Designing a minibinder for a Methanobrevibacter HIRAN domain-containing protein

The target, a HIRAN domain-containing protein from Methanobrevibacter, has this sequence: MVDFSEMFITVNGTSFFHGVKPFQIGSILKLVKDPENLHDGEAIKVLMRYAGQVGFVANSPKTVAKGAMSAGRIYDKIMNPDYAKVRFIFKDSIIAQVLSHDELEQEKSDENSDVNKI

The starting design is a 91-residue minibinder: SEELKERERELEEERRELKEDIKTLKKQMKNIRAFLKEVGRAAKKGKNKEKVKRAKKFIENALEEKKEFLKEDKEELKEVTKELKEVRKKQ

Structure prediction before any mutation:
Amino acid sequence: MVDFSEMFITVNGTSFFHGVKPFQIGSILKLVKDPENLHDGEAIKVLMRYAGQVGFVANSPKTVAKGAMSAGRIYDKIMNPDYAKVRFIFKDSIIAQVLSHDELEQEKSDENSDVNKI
Amino acid sequence: SEELKERERELEEERRELKEDIKTLKKQMKNIRAFLKEVGRAAKKGKNKEKVKRAKKFIENALEEKKEFLKEDKEELKEVTKELKEVRKKQ
């Protein structure tokens, strides 16, 4: 039985890295807390296989998609690192779902999953 | 006139872009509906009904937003196609 997470996040800051091209529905994202960030103590970096860092978890009401959770809201609810899967792409807005424990274990059981390779 | 030819090229490009947007929206909506079915199955087996309910609501809102974009694009495609015919008649 697989339990789905309710935690949806928005990826922003992509223009500082590789733009939106790396992202597809189903892409596995690695979430790494960045407590040394001088500009945002709640910063969470977003990484992908082969690309390295691709953005940040959005942490402003102006950048967080409606219904999604900000970096600050998830910071203490995720592990470091943790993982998400891209579920929606709305024009330029990239929405991912933080994997539940069950979802993550299912991904890890596939040796070819990017969860095992980031 | 040269102005009419330029306008025709602009309209042809806009029509092409709208057709691609519509195709993309339909594909995205298909994916969202499939994901809703997955969440529905998990709801029947899962322990936390409120978590699943909130996830479903978010996904349903995403689908509704895509439906509105699709409706808008279809209407715009209709208007662009009409204007393109008028510009071609004037030449």

The target site includes strand residues Phe8, Arg87 to Phe90, Ile95 and Gln97, the loop from Met1 to Glu6, further loop residues Ile25, Lys66 to Ala68 and Lys91, and helical Asp102. All structures and outcomes here are computed, and none is measured. Each trial is compared with the baseline, the best design so far. Initially that is the starting design, which has no reliable modelled position on the target.

Problem 1. E38D shortens an acidic side chain and K45R exchanges basic ones, both in the binder's first helix, where no contacts can yet be assigned. Is the predicted binder better or worse?

Solution. Neither; it stays comparable, and the baseline stands. Both changes preserve charge, and the binder's position remains uncertain.

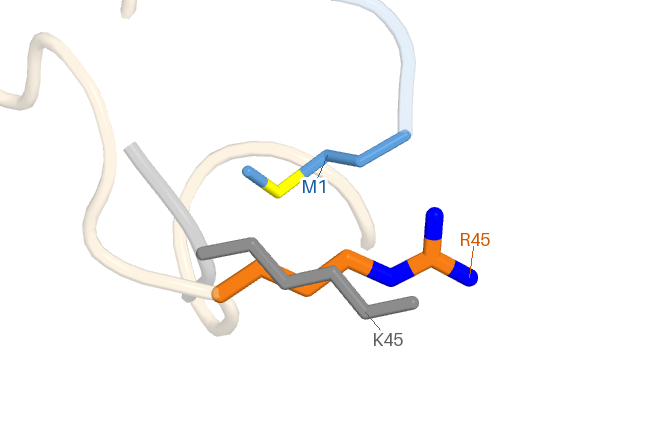
K45R near target Met1, with the old side chain gray, the new one orange and target residues blue. In every panel, a dashed line is a polar contact in that particular model; the text goes by what most predictions agree on, which may be fewer bonds.

Problem 2. A42F adds a ring to the first helix, and F58I removes one from the second. Neither original residue has dependable contacts. Is the binder likely to become stickier?

Solution. No, it is predicted to be less sticky, and both changes are dropped. Without a reliable pose, contacts cannot explain why.

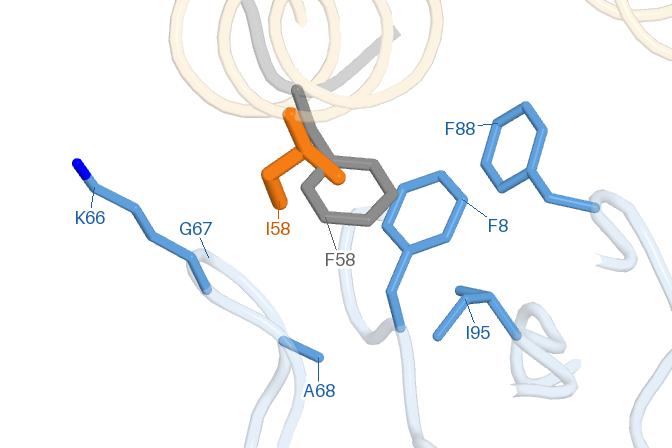
F58I near target Phe8, Gly67, Ala68, Phe88 and Ile95.

Problem 3. Suppose Q28R adds a positive charge and I32V trims a hydrophobic side chain, both in the still unplaced first helix. Would that upgrade predicted binding?

Solution. Yes, an upgrade, and the pair enters the baseline. The binder now settles on the target, with Arg28 against target Ile25 and Ile89, and Val32 against target Phe88. Arginine's long stem and the compact valine may both suit this hydrophobic surface, though neither can be credited separately.

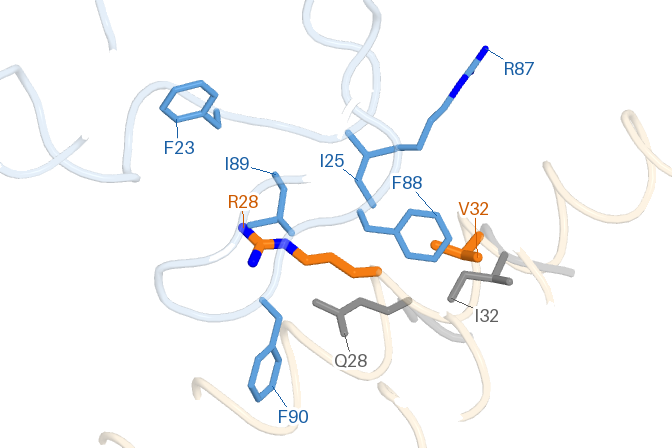
Q28R and I32V near target Ile25, Phe88 and Ile89.

Problem 4. Binder loop residue Asn48 touches and hydrogen-bonds to target Asp3. Binder Phe58 rests against target Phe8, Gly67, Ala68, Phe88 and Ile95. If only gains in predicted binding count, does N48D with F58V qualify?

Solution. It doesn't; predicted binding falls sharply, the pose becomes unreliable, and the baseline stays. Aspartate may repel target Asp3, while valine is probably too short to fill the ring's place.

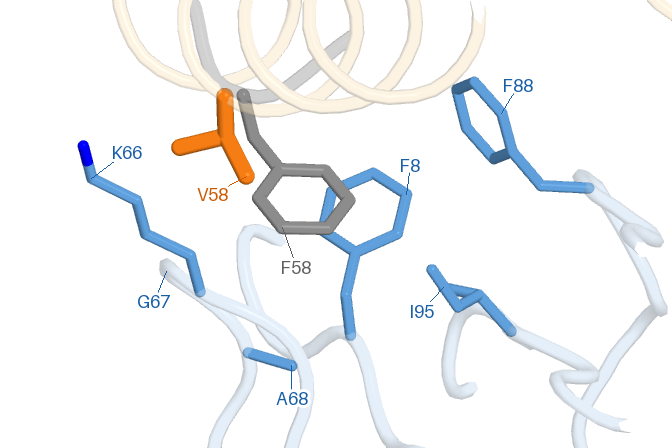
F58V, laid onto the baseline's pose, near target Phe8, Gly67, Phe88 and Ile95.

Problem 5. R28Y replaces the binder arginine lying against target Ile25 and Ile89, and F58M puts a flexible chain in that same hydrophobic patch around target Phe8. Is the pair a predicted improvement or a liability?

Solution. Neither; it is about neutral and is not kept. The pose shifts, and Tyr28 meets target Phe88, Ile89 and Phe90. Met58 retains target Phe8, Gly67 and Ile95 but loses Ala68 and Phe88. A gain at one position may offset a loss at the other.

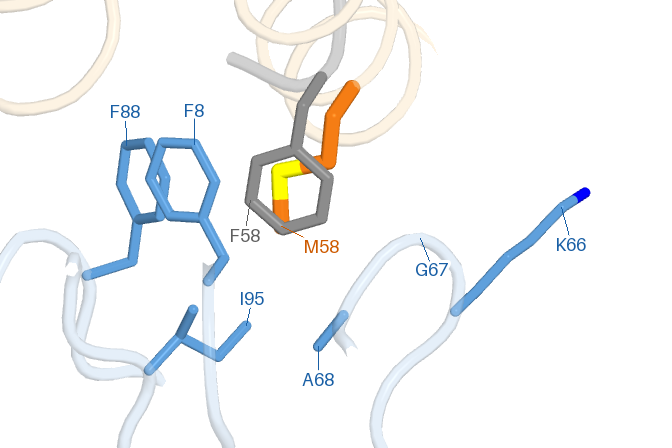
F58M near target Phe8, Gly67, Ala68, Phe88 and Ile95.

Problem 6. Next to Phe58 in the second helix, binder Ile59 touches target Phe8 and Phe88. What would you expect F58H with I59T to do to binding strength?

Solution. Probably weaken it greatly, so neither is kept. The model no longer places the binder reliably. Both replacements are more polar, which likely suits the target's aromatic patch poorly.

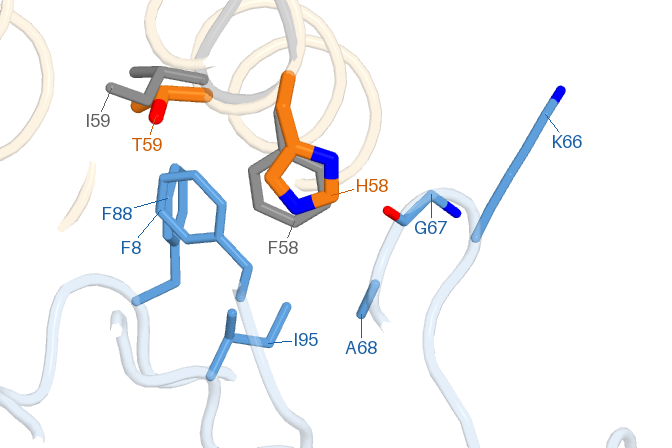
F58H and I59T, laid onto the baseline's pose, near target Phe8, Phe88 and Ile95.

Problem 7. E38M removes the charge from a first-helix residue touching target Phe4. F58Y adds a hydroxyl to the binder ring lying against target Gly67, Ala68 and Ile95. Does the predicted binder become better or worse?

Solution. Much worse, with no dependable pose, and the baseline holds. The hydroxyl may be crowded or lack a hydrogen-bond partner, although E38M could also contribute.

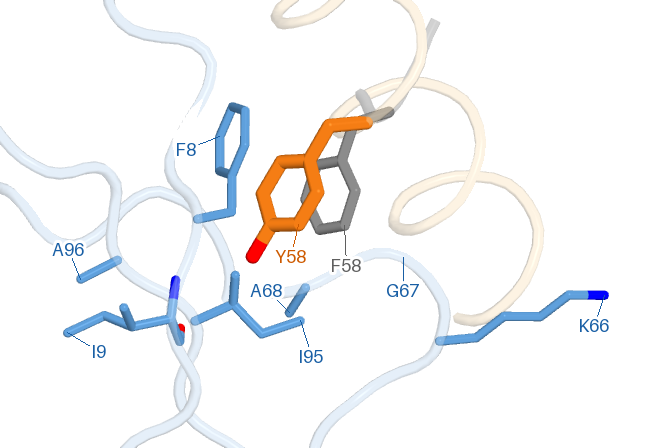
F58Y, laid onto the baseline's pose, near target Phe8, Gly67, Ala68 and Ile95.

Problem 8. N31Y enlarges a first-helix residue touching target Ile25, while F58H puts a smaller, polar ring beside target Phe8 and Phe88. Is the binder likely to be stickier?

Solution. No, it is predicted to be far less sticky, and the pair is discarded. The pose is again uncertain. Both trials with His58 end this way, which casts suspicion on it and leaves Tyr31 hard to judge.

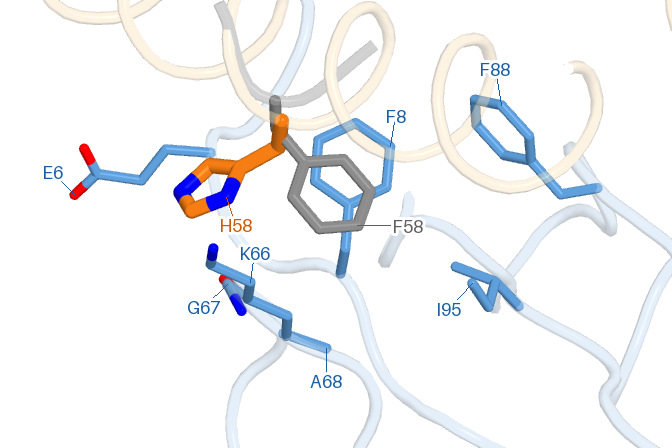
F58H, laid onto the baseline's pose, near target Phe8, Phe88 and Ile95.

Problem 9. Binder Arg28 touches target Ile25 and Ile89, and Asn31, a turn along the helix, also touches target Ile25. Would swapping in R28Y and N31H upgrade predicted binding?

Solution. Yes, a large upgrade, and this becomes the baseline. Tyr28 lies across target Phe88, Ile89 and Phe90. His31 keeps the contact with target Ile25 and hydrogen-bonds to the backbone of target Arg87. Binder Asp21 takes over from binder Asp73 in a salt bridge with target Lys91. Broad aromatic packing beside a directional bond plausibly secures this helix on the strand.

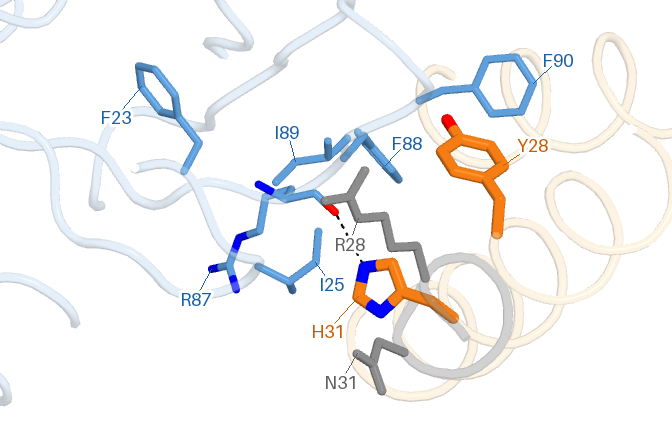
R28Y and N31H near target Ile25 and Arg87 to Phe90.

Problem 10. In the second helix, A55V enlarges a residue touching target Phe8, and E65M replaces one with no lasting target contact. Does the pair qualify as a predicted gain?

Solution. It doesn't; predicted binding drops steeply, and both are set aside. Val55 touches target Glu6 as well as Phe8, while Met65 finds no steady partner. Binder Tyr28 loses target Phe88, and the salt bridge to target Lys91 disappears, suggesting that the first helix sits less well.

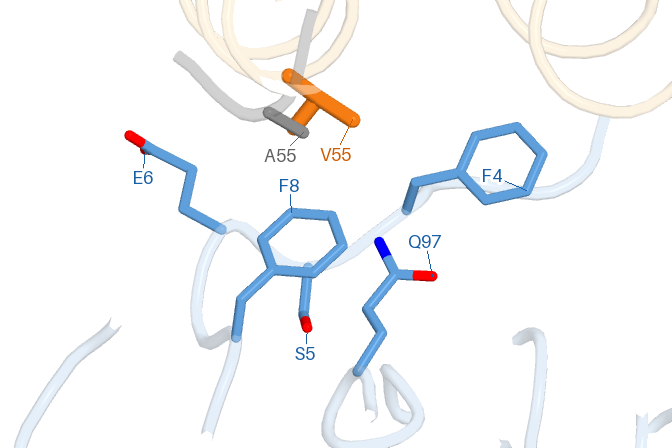
A55V near target Glu6 and Phe8.

Problem 11. K45L replaces a first-helix lysine without a steady target partner, and I59Y enlarges the binder residue against target Phe8 and Phe88. Does this improve predicted binding, or is it a liability?

Solution. It is a serious liability, and the baseline stays. Leu45 reaches target Met1, and Tyr59 keeps isoleucine's partners, but binder Phe58 loses target Phe8 and Ala68. The bulky tyrosine may push its neighbor aside.

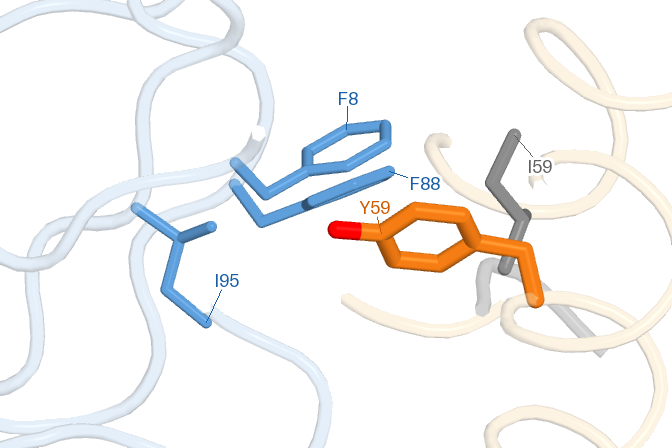
I59Y near target Phe8, Phe88 and Ile95.

Problem 12. A55V again enlarges the binder alanine against target Phe8, now with F69Q, which makes a second-helix residue polar where it has no steady target contact. What would you expect for binding strength?

Solution. Probably little difference, so the baseline is unchanged. Val55 adds target Glu6, and Gln69 stays out of steady contact. Binder Lys51 gains a salt bridge to target Asp3 as binder Asn48 loses its hydrogen bond there, perhaps an even trade.

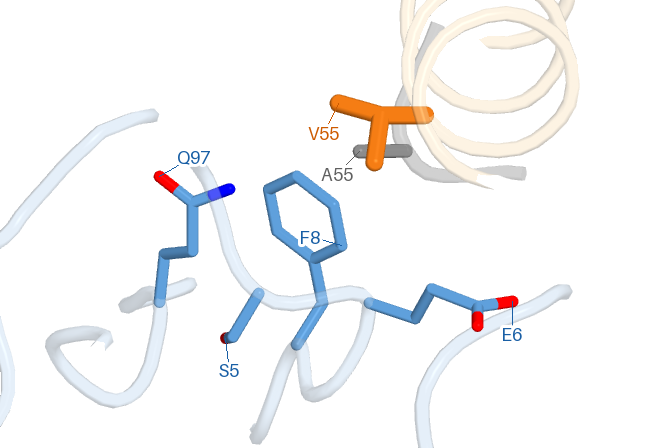
A55V near target Ser5, Glu6, Phe8 and Gln97.

Problem 13. F58V shrinks the binder ring against target Phe8, Phe88 and Ile95, and N61G strips the side chain from a second-helix residue with no lasting target contact. Is the predicted binder better or worse?

Solution. Far worse; it has no reliable pose and is not kept. Valine probably leaves a gap, and glycine tends to destabilize helices.

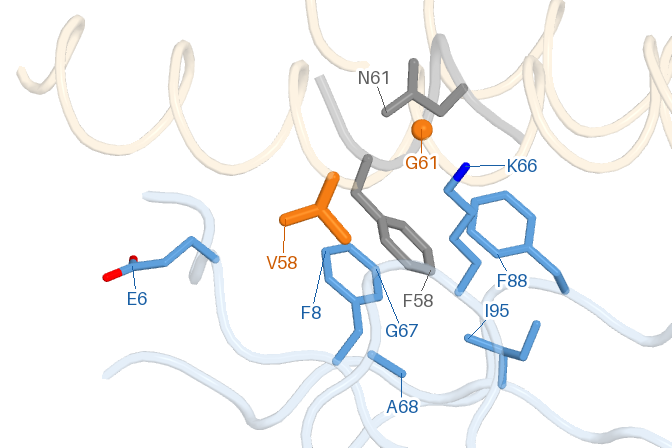
F58V and N61G with target Phe8, Gly67, Phe88 and Ile95.

Problem 14. N48S shortens the binder loop residue bonded to target Asp3. K51M removes the charge from a second-helix lysine that only grazes target Phe4 and Glu6. Is the binder likely to be stickier?

Solution. No, predicted binding is much weaker, and the baseline remains. Met51 rests against target Glu6, but Ser48 hardly reaches target Asp3. Losing a hydrogen bond and a positive charge beside this acidic loop may explain the drop.

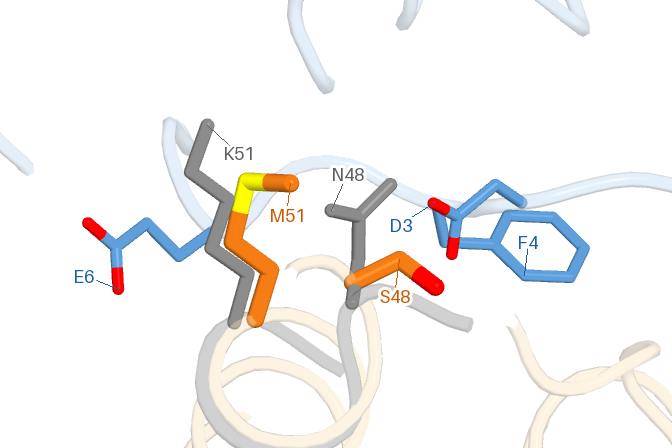
K51M and N48S near target Asp3, Phe4 and Glu6.

Problem 15. Binder Arg54, in the second helix, touches target Glu6 and forms a salt bridge with it, while binder Phe69 has no steady partner. Would R54K with F69Q upgrade predicted binding?

Solution. Yes, an upgrade, and both changes are carried forward. Lys54 touches target Glu6 without the salt bridge, and binder Lys51 now joins it there. Gln69 has no lasting target contact. These contacts do not clearly explain the gain, though replacing an unused hydrophobic ring may help the binder itself.

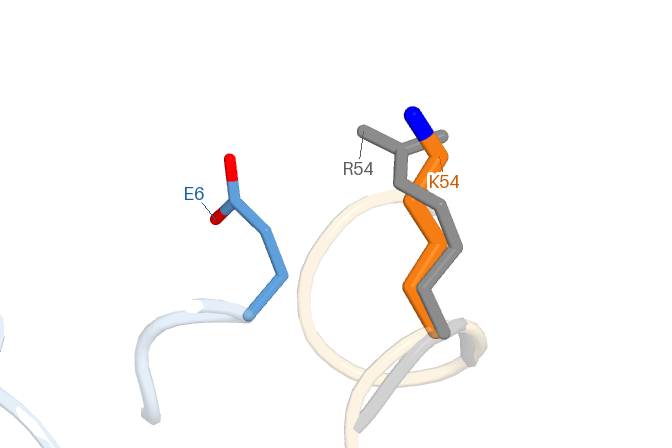
R54K beside target Glu6.

Problem 16. Y28R removes the binder ring spanning target Phe88, Ile89 and Phe90, and I59T makes the residue against target Phe8 and Phe88 smaller and more polar. Does the pair qualify as a predicted gain?

Solution. It doesn't; predicted binding goes down sharply, and both are dropped. Arg28 retains only target Ile89, Thr59 only target Phe88, and binder His31 loses its backbone hydrogen bond. Thinner packing on both helices is the likely cause.

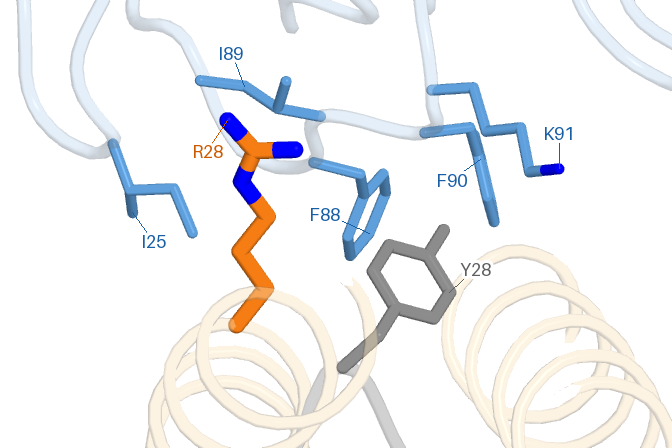
Y28R near target Ile25, Phe88, Ile89 and Phe90.

Problem 17. E38G removes the binder side chain touching target Phe4, and A55V enlarges the one touching target Phe8. Is this a predicted improvement or a liability?

Solution. A large liability, so the baseline holds. Val55 again adds target Glu6, but Gly38 makes no steady contact, and binder Ala42 and Val52 also lose target Phe4. Since A55V appears in a neutral pair too, glycine loosening the packing around that target ring is a plausible cause, though not an isolated one.

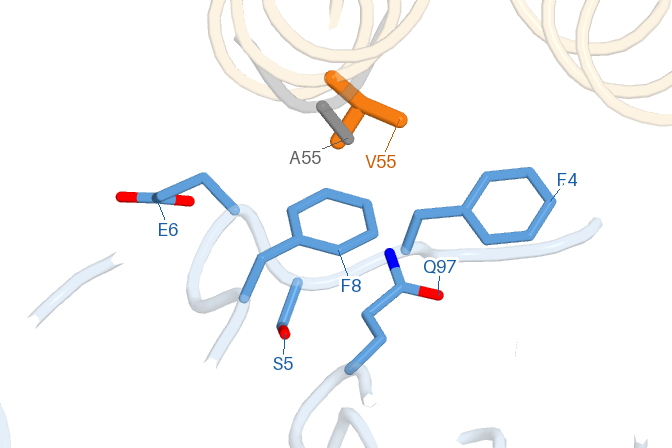
A55V near target Phe4, Glu6 and Phe8.

Problem 18. Y28R again replaces the binder ring on target Phe88, Ile89 and Phe90, while K66I makes a second-helix residue touching target Phe90 hydrophobic. What would you expect for binding strength?

Solution. Probably a great weakening, and neither change is kept. Ile66 still touches target Phe90. Arg28 meets target Ile25 and Ile89 and hydrogen-bonds to the latter's backbone, but misses both phenylalanines. Binder His31 again loses its bond to target Arg87, suggesting that Tyr28 helps position it.

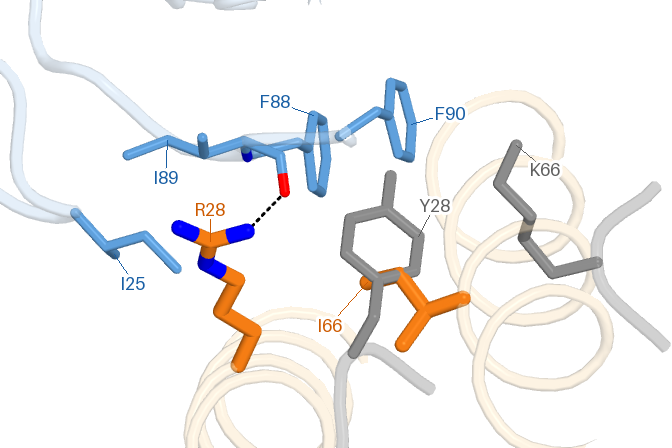
Y28R and K66I near target Ile25, Phe88, Ile89 and Phe90.

The best design comes from trial 15 and carries Q28Y, N31H, I32V, R54K and F69Q. It has a confidently modelled interface and is predicted to bind far better than the start. Its sequence is: SEELKERERELEEERRELKEDIKTLKKYMKHVRAFLKEVGRAAKKGKNKEKVKKAKKFIENALEEKKEQLKEDKEELKEVTKELKEVRKKQ

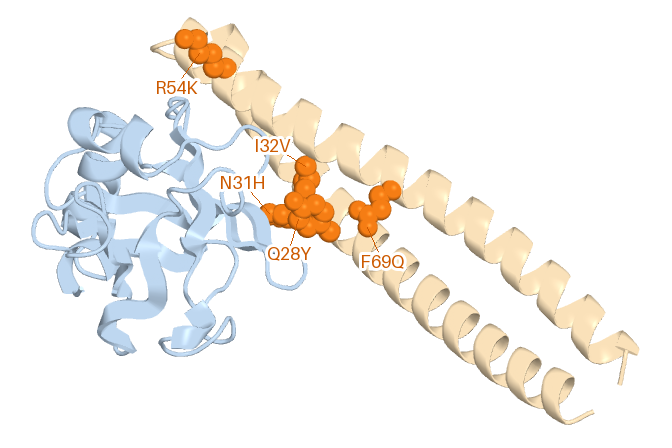
The whole final complex, with the target pale blue, the binder pale orange and side chains that differ from the start as orange spheres.

For this target, the predictions favor hydrophobic coverage of its phenylalanines, edged by polar contacts. Every trial pairs changes, so preferences at single positions are inferences. On the binder's first helix, they favor aromatic Tyr28 across target Phe88 to Phe90, compact Val32 on target Phe88, and His31 bonded to the target Arg87 backbone. On the second, they favor a nonpolar ring, Phe58, with medium-sized, hydrophobic Ile59 beside it on target Phe8 and Phe88.

Binder Phe35, Glu38, Val39, Ala42 and Val52 surround target Phe4. Around the edges, the favored design sets Asn48 against target Asp3, Lys51 and Lys54 against target Glu6, Asp21 against target Lys91, and Lys47 against target Asp102.

The predictions discourage small or polar replacements at binder position 58, threonine or tyrosine at 59, a return to arginine at 28, aspartate or serine at 48, and glycine within the helices. Enlarging Ala55 adds contact without any predicted gain in the pairs tried.